# Mutating a helical minibinder against FliJ

A tyrosine stands out on the FliJ surface studied here, with a tryptophan one helical turn away and a stretch of leucines, alanines and glutamates alongside. The target is the flagellar FliJ protein from Bacillota, and the binder is a 77-residue minibinder that meets it with two helices.

Target sequence: MARFTFRLETVYRWKQWQEEAARDQWVQAHRRLNQARAELLLLESELGALGERLPGGVIDGSTLQAWAQYAARTREEAARQQEEVSRAESVAEEARDRLVHASQERRLFERLREKAWMRYIRERERQEQREQDELAVVRAARERMRGREAGPEESPVGWVEGAMG

Starting binder: MSEQERQIRRARRFEVLLIRNILEVLARARRVADDADDDDDDDAREFYGAVLPIARRRLRFIRAFFSRVLRRIARSS

Predicted starting complex, target first:
């Protein structure tokens, strides 16, 4: 009996590889998005804290200038980070869509491969049955030849070994 | 109380405010991650893991910034 082979095995392996690559890209995109969102959260929280607690009764221009400079820098960083979050969201969405499509394609070839395997198993079972049937026919022919050689009085119970033939 | 002493106190109060804010954000993120169910809130645990190193970097920046501010106040006697 020949071993199982699937005519589209190379295409199936290619689809598996494409799905795995798409999954890796999605995981990396999601990780980058989480990092971008975490940084934005911290920057926005700082801006809230800066807005809630201005120094009351402050006369010192140097300390006010340092505070204002820190707040202005933080506001600029938050604006840039918002743009980065938007870009990371778009990348993650595209990666998710590619993974969904790759998974659908891999499933189609997986079902085709399973059907081919089931046909192979059924054909293997049919071949094994034919071989057993052929062996039974040969045995029965041998037993009938021994019965005729033994003669009528010595019933077939006392089989004498004769060559096939 | 001297003007320099008032400047130092105000600068330190700002530094404490910003440090406390970062620590509060971390505490909230940790509580959300600790309270999350396993499968439905993997994002909460991942988010806490991402925010922790970012917060540490921010704390270092805050301390460095106000160290420079305090040194400037000390030199302007």
């Amino acid at each position: 009996m020949a071993r199982f082979t699937f005519r589209l095995e190379t295409v199936y392996r290619w689809k598996q590889w494409q799905e795995e690559a798409a999954r890796d890209q999605w995981v990396q995109a999601h990780r980058r998005l989480n990092q971008a969102r975490a940084e934005l959260l911290l920057l926005e929280s700082e801006l809230g804290a800066l807005g809630e607690r201005l120094p009351g009764g402050v006369i010192d221009g140097s300390t006010l200038q340092a505070w204002a400079q820190y707040a202005a820098r933080t506001r600029e960083e938050a604006a840039r980070q918002q743009e980065e979050v938007s870009r990371a969201e778009s990348v993650a969405e595209e990666a998710r869509d590619r993974l969904v499509h790759a998974s659908q394609e891999r499933r189609l070839f997986e079902r085709l491969r399973e059907k081919a395997w089931m046909r192979y198993i059924r054909e293997r079972e049919r071949q094994e049955q034919r071989e057993q049937d052929e062996l039974a026919v040969v045995r029965a022919a041998r037993e009938r030849m021994r019965g005729r050689e033994a003669g009528p009085e010595e019933s077939p119970v006392g089989w004498v070994e004769g060559a096939m033939g | 109380m001297s003007e320099q002493e008032r400047q130092i106190r105000r600068a330190r109060r700002f530094e404490v405010l910003l440090i406390r804010n970062i620590l509060e954000v971390l505490a909230r993120a940790r509580r959300v991650a600790d309270d999350a169910d396993d499968d439905d809130d993997d994002d909460a645990r991942e988010f806490y893991g991402a925010v922790l190193p970012i917060a540490r970097r921010r704390l270092r920046f805050i301390r460095a910034f106000f160290s420079r501010v305090l040194r400037r106040i000390a030199r302007s006697s």

Every structure and outcome here is a computed prediction, with no experiment behind it.

Initially, the binder's first helix lays F14 against target P55, T63 and W67, and L18 against target L50 and Y70. Its second helix runs from F47, beside target A38, to F65, beside target Y70. Mutations always refer to the binder. Each candidate is made from, and compared with, the best design so far, called the incumbent.

## Candidate 1: E3R, E46D, A50L, R72K

With E3R, E46D, A50L and R72K, the modelled interface holds about level, and the starting design stays. R3 removes a like-charge pairing with target D60 but finds no lasting partner, and D46 and K72 also lack one. L50 on the binder reaches target N34 as well as Q35, while binder V51 loses target A38 and L42. These small gains and losses may cancel.

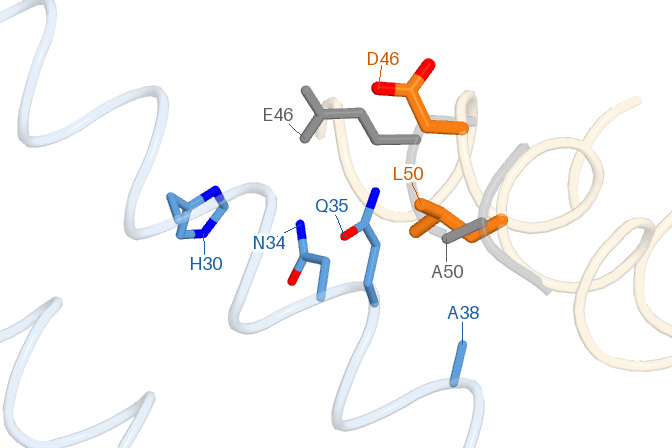
A50L and E46D near target H30, N34, Q35 and A38, with old side chains gray, new ones orange and target residues blue. In every panel, a dashed line is a polar contact in that particular model; the discussion ignores those that don't recur across predictions.

## Candidate 2: V25I, E46K, F47Y, V51P

V25I, E46K, F47Y and V51P make the modelled interface deteriorate sharply. I25 still meets target L42, but Y47 loses the phenylalanine's seat on target R37, A38 and L41, P51 loses target A38 and L42, and K46 has no partner. Proline lacks the backbone hydrogen a helix needs, so distortion of the second helix is a plausible cause.

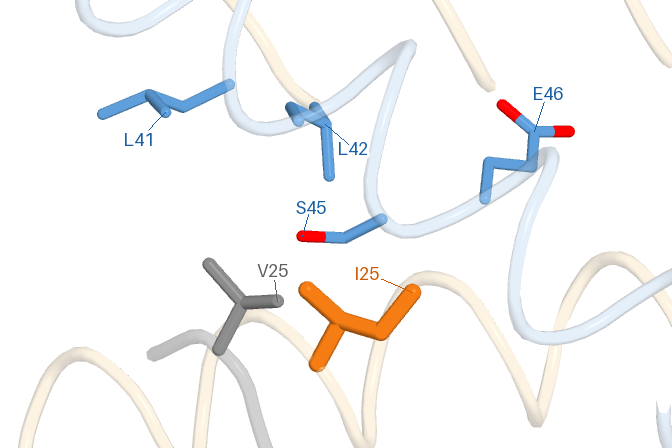
V25I beside target L41, L42, S45 and E46.

## Candidate 3: F14H, I54T

F14H and I54T leave the modelled interface essentially unchanged, and neither is kept. H14 retains target W67 and trades target P55 and T63 for R53. The smaller T54 gives up target A38 but still touches E39 and L42. Both positions appear to tolerate some polarity.

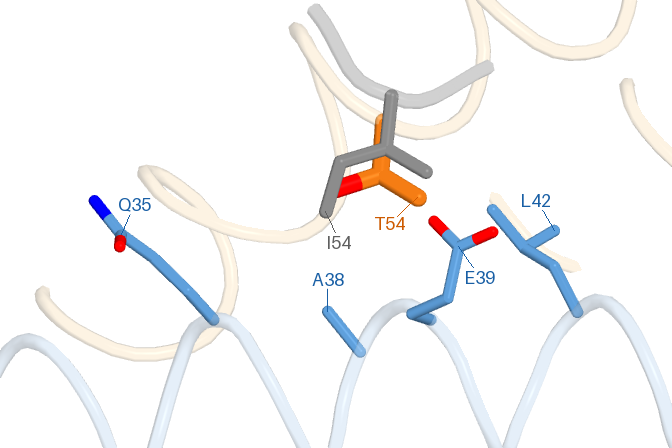
I54T with target Q35, A38, E39 and L42.

## Candidate 4: I22K, R58V, F65Y, R72F

Under I22K, R58V, F65Y and R72F, the modelled interface deteriorates severely. No reliable bound arrangement emerges, so only the old contacts offer clues. Valine cannot reproduce R58's salt bridges to target E46 and E77, and K22 puts a charge where isoleucine covered target L42. Either could be responsible.

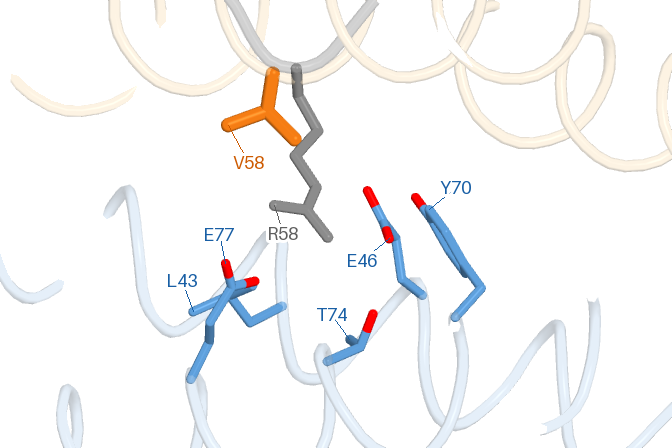
R58V laid onto the earlier design's pose, with target L43, E46, Y70, T74 and E77.

## Candidate 5: F47P, I62K

The pair F47P and I62K brings a large deterioration of the modelled interface, leaving the binder's placement uncertain. Proline removes the ring that covered target R37, A38 and L41 and may bend the helix. Lysine adds a charge where I62 lay against target Y70.

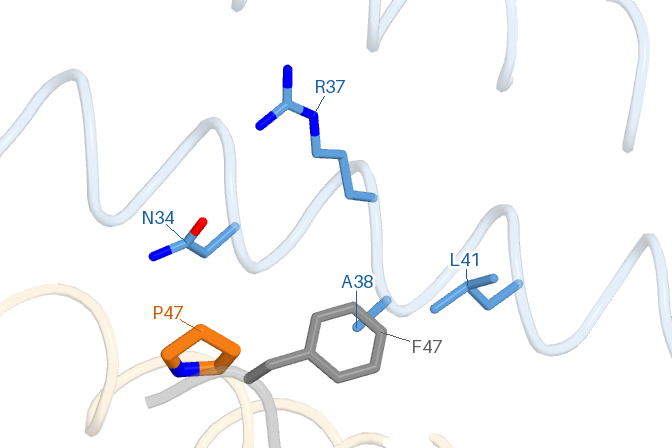
F47P beside target N34, R37, A38 and L41.

## Candidate 6: D43N, E46A

D43N and E46A produce no clear change in the modelled interface, so the incumbent stands. The original acids only graze the target around H30 and N34, and their neutral replacements do little more. Charge at this edge seems to matter little.

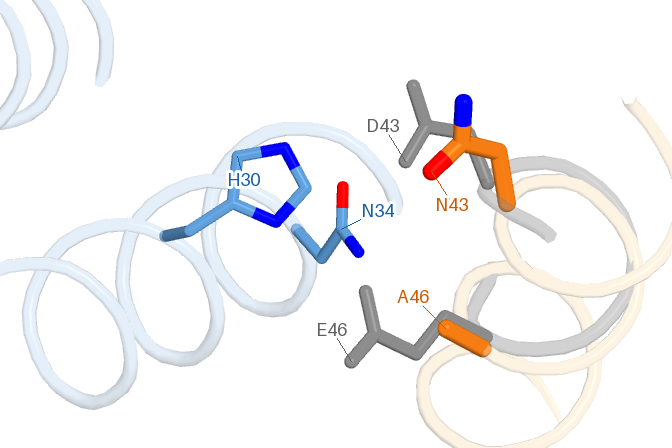
E46A and D43N near target H30 and N34.

## Candidate 7: V25M, E46Q, I54V, F61L

After V25M, E46Q, I54V and F61L, the modelled interface is about where it was, and the set is dropped. The longer M25 extends from target L42 to L41 and S45, while Q46 stays marginal. V54 loses target A38, and L61 loses target Y70 and R73. Extra coverage at position 25 may offset the smaller side chains.

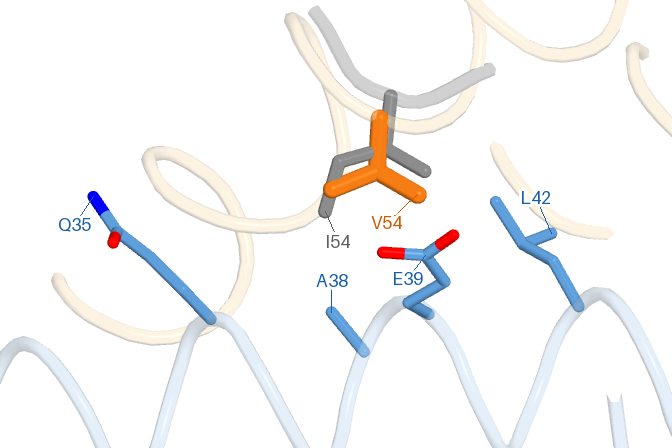
I54V with target Q35, A38, E39 and L42.

## Candidate 8: L18K, F47M, A50M, F61Y

Combining L18K, F47M, A50M and F61Y causes the modelled interface to deteriorate greatly. K18 still lies against target L50 and Y70, but brings a charge to those largely nonpolar neighbors, which is probably costly. M47 and Y61 only brush surfaces that the phenylalanines covered. M50's wider reach, over target R31, N34 and Q35, does not rescue the candidate.

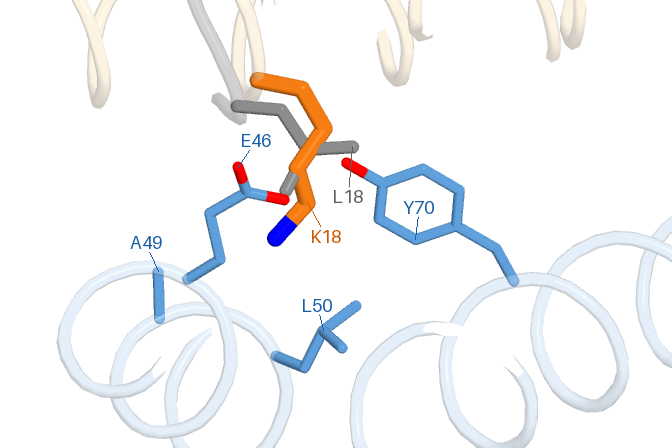
L18K among target E46, A49, L50 and Y70.

## Candidate 9: R28A, F47Q, A55E, F61W

With R28A, F47Q, A55E and F61W, the modelled interface deteriorates heavily, and no dependable complex is predicted. R28 only skimmed target S45, so likelier causes are the loss of the F47 ring, an acid introduced beside target L42, or tryptophan crowding target Y70 and R73.

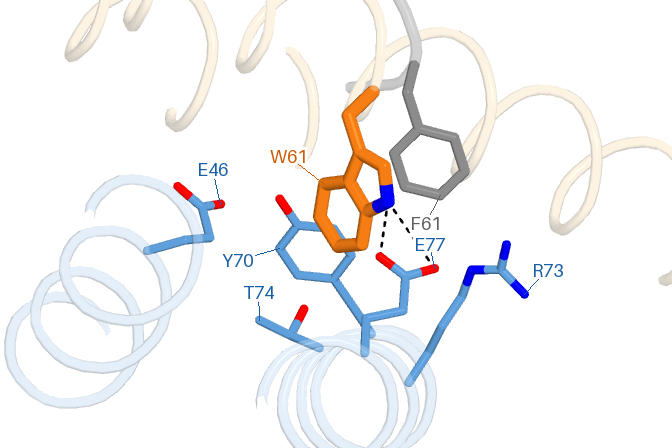
F61W with target E46, Y70, R73, T74 and E77.

## Candidate 10: L18Y, N21Y

L18Y and N21Y lead to a steep deterioration of the modelled interface, with no convincing docked position. L18 fitted against target L50 and Y70, and N21 hydrogen-bonded to target S45. Two rigid rings roughly a turn apart may be too bulky for this surface.

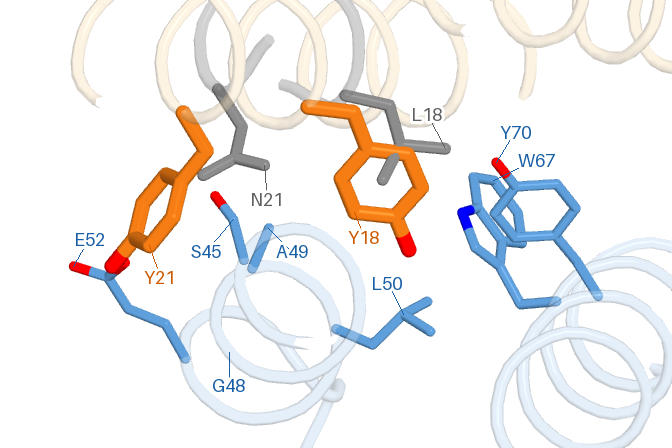
N21Y and L18Y with target S45, G48, A49, L50, E52, W67 and Y70.

## Candidate 11: V25T, F65Y

With V25T and F65Y, the modelled interface improves, and this candidate becomes the incumbent. T25 keeps target L42, reaches L41 and hydrogen-bonds to S45. Y65 stays against target Y70 and bonds to the backbone of target A66.

Each mutation roughly preserves shape while supplying a hydroxyl that finds a partner, which plausibly explains the gain, though their shares cannot be separated. F65Y also appeared in candidate 4, suggesting that its companions caused that decline.

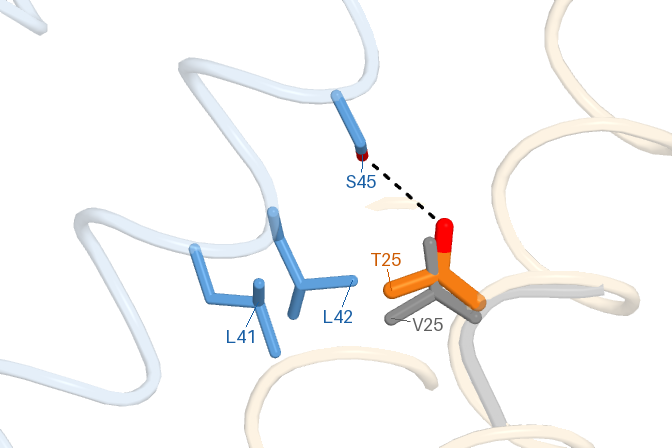
V25T beside target L41, L42 and S45.

## Candidate 12: R10K, E46S, A55I, F61K

R10K, E46S, A55I and F61K make the modelled interface deteriorate far below the new incumbent. K10 preserves the salt bridge to target D60, and S46 gives up only glancing contacts. K61 leaves target Y70 and R73, perhaps repelled by the arginine. I55 still touches target L42, but its bulk might shift the fit; elsewhere, binder F14 loses target P55 and T63.

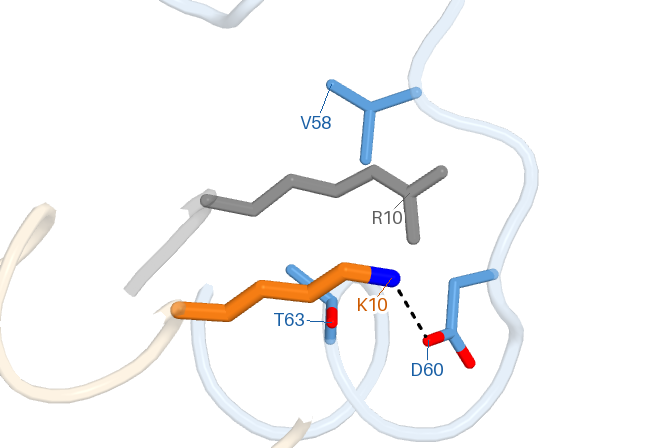
R10K near target V58, D60 and T63.

## Candidate 13: F14Y, A55F, Y65R, F66I

For F14Y, A55F, Y65R and F66I, the modelled interface deteriorates drastically, and the binder cannot be placed reliably. Y65R and F66I remove rings that rested against target Y70. F55 adds bulk beside target L42, and Y14 needs room for a hydroxyl near target W67. Any of these could contribute.

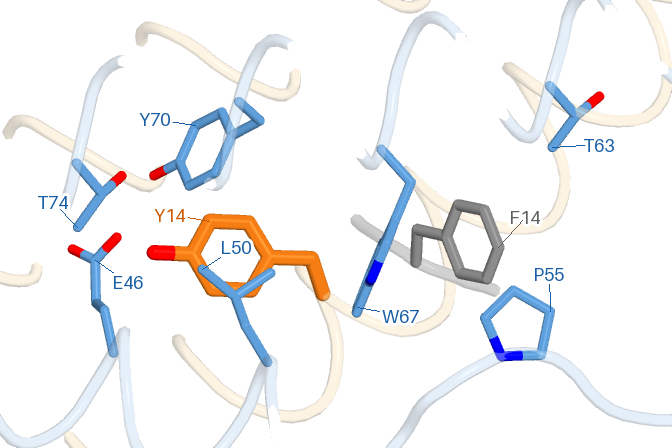
F14Y laid onto the earlier design's pose, with target E46, L50, P55, T63, W67, Y70 and T74.

## Candidate 14: R10Q, L17I, N21R, D34E

The modelled interface, given R10Q, L17I, N21R and D34E, improves, and all four mutations carry forward. Q10 exchanges a salt bridge with target D60 for a hydrogen bond to the backbone of target V58 and contact with I59. I17 meets target P55 and W67, where leucine touched R53. R21 stays over target S45 and A49, bonds to the S45 backbone and forms a salt bridge with target E52. E34 has no lasting partner.

Binder F14 also moves from target P55 to L54. A closer fit along the target's loop seems the likely benefit, but no mutation is isolated.

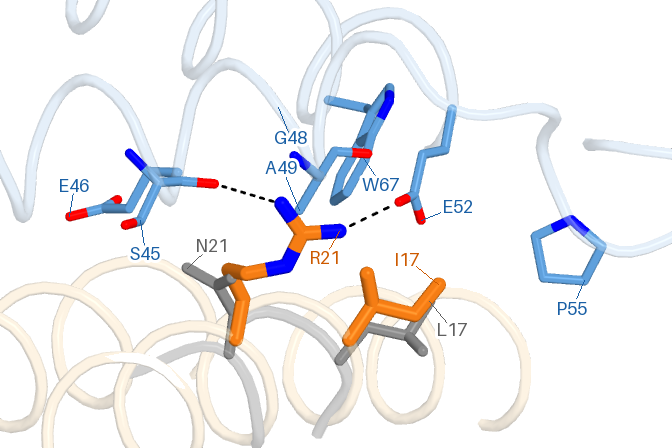
N21R and L17I with target S45, E46, G48, A49, E52, P55 and W67.

## Candidate 15: R21T, I73Q

R21T and I73Q leave the modelled interface roughly even, and the incumbent remains. T21 keeps touching target S45 and A49 but loses the backbone bond and the bridge to target E52. Q73 gains hydrogen bonds to target S62 and T63, where isoleucine hardly reached. Either these compensate, or the arginine's polar contacts contribute little.

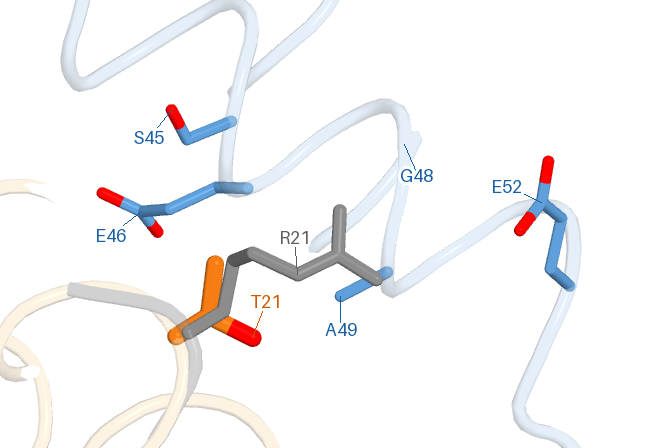
R21T with target S45, E46, G48, A49 and E52.

## Candidate 16: F14W, L18A, F61I, V69I

With F14W, L18A, F61I and V69I, the modelled interface deteriorates. W14 and I69 keep their predecessors' partners. A18, however, loses target L50 and W67 and only grazes Y70, while I61 loses target Y70 and R73. Thinner packing around the target's aromatic pair is the likely cost.

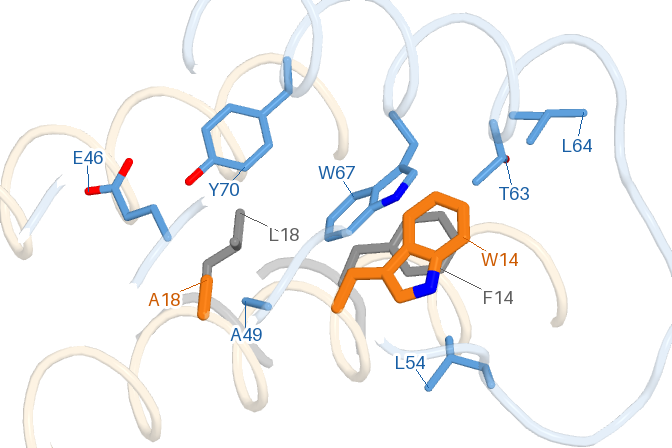
F14W and L18A among target E46, A49, L54, T63, L64, W67 and Y70.

## Candidate 17: F61Y, I62A

F61Y and I62A make no appreciable difference to the modelled interface and are not adopted. Y61 stays against target Y70 and hydrogen-bonds to target R73. Position 62 is only lightly engaged before or after. Here an added hydrogen bond comes with no evident net gain.

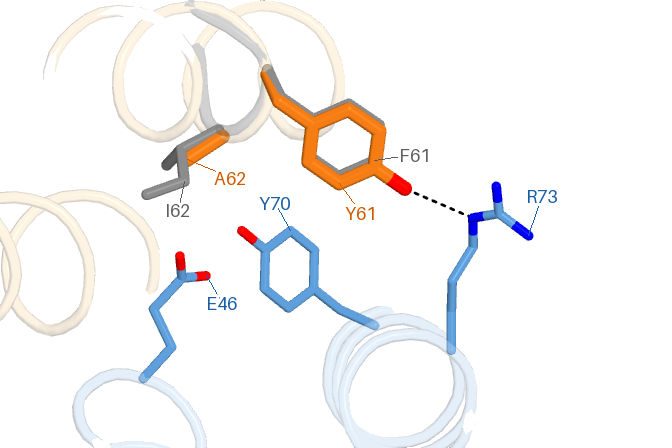
F61Y and I62A near target E46, Y70 and R73.

## Candidate 18: Q10F, F14Y, E46R, A55E

Q10F, F14Y, E46R and A55E cause the modelled interface to deteriorate profoundly, with no trustworthy bound geometry. F10 cannot make glutamine's side-chain bond to the target V58 backbone, and E55 again puts an acid beside target L42. Both F14Y and A55E featured in earlier large declines, but never alone.

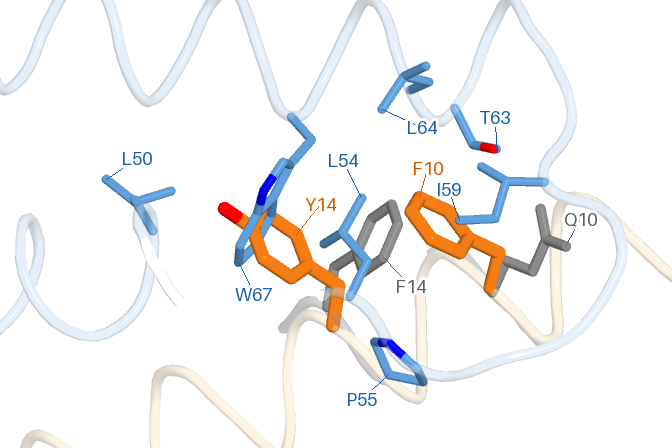
F14Y and Q10F laid onto the earlier design's pose, with target L50, L54, P55, I59, T63, L64 and W67.

## The resulting design

Candidate 14 is the best overall. It carries R10Q, L17I, N21R, V25T, D34E and F65Y, and its confidently predicted interface improves on the start.

Final binder: MSEQERQIRQARRFEVILIRRILETLARARRVAEDADDDDDDDAREFYGAVLPIARRRLRFIRAYFSRVLRRIARSS

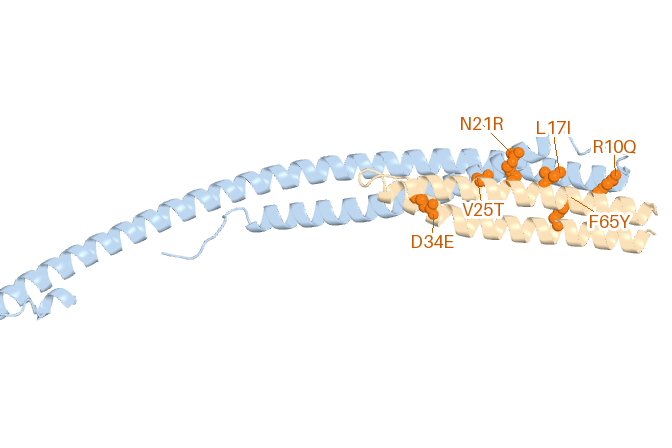
The whole final complex, with the target pale blue, the binder pale orange and side chains that differ from the start as orange spheres.

## What this target wants from a binder

The predictions favor nonpolar cover over two target patches. Around target L50, W67 and Y70, it comes from binder F14, I17, L18, F61 and Y65. Around target A38, L41 and L42, it comes from binder I22, F47, V51, I54 and A55. Every replacement of L18, F47 or A55 accompanies a deterioration, though always alongside other mutations, so leucine, phenylalanine and alanine are the safest choices there. Positions 14, 54 and 61 allow some variation.

Favored polar groups have a partner within reach: binder T25 at target S45, Y65 at the target A66 backbone, and Q10 at the target V58 backbone. Binder R57 and R58 pair with target E39, E46 and E77. Binder R21 reaches target E52, although T21 together with Q73 fares similarly.

The predictions argue against proline in the second helix, new charges against the nonpolar patches, tyrosine at binder position 14 and added bulk at 55. Changes at peripheral binder positions such as 3, 43 and 46 show little expected benefit.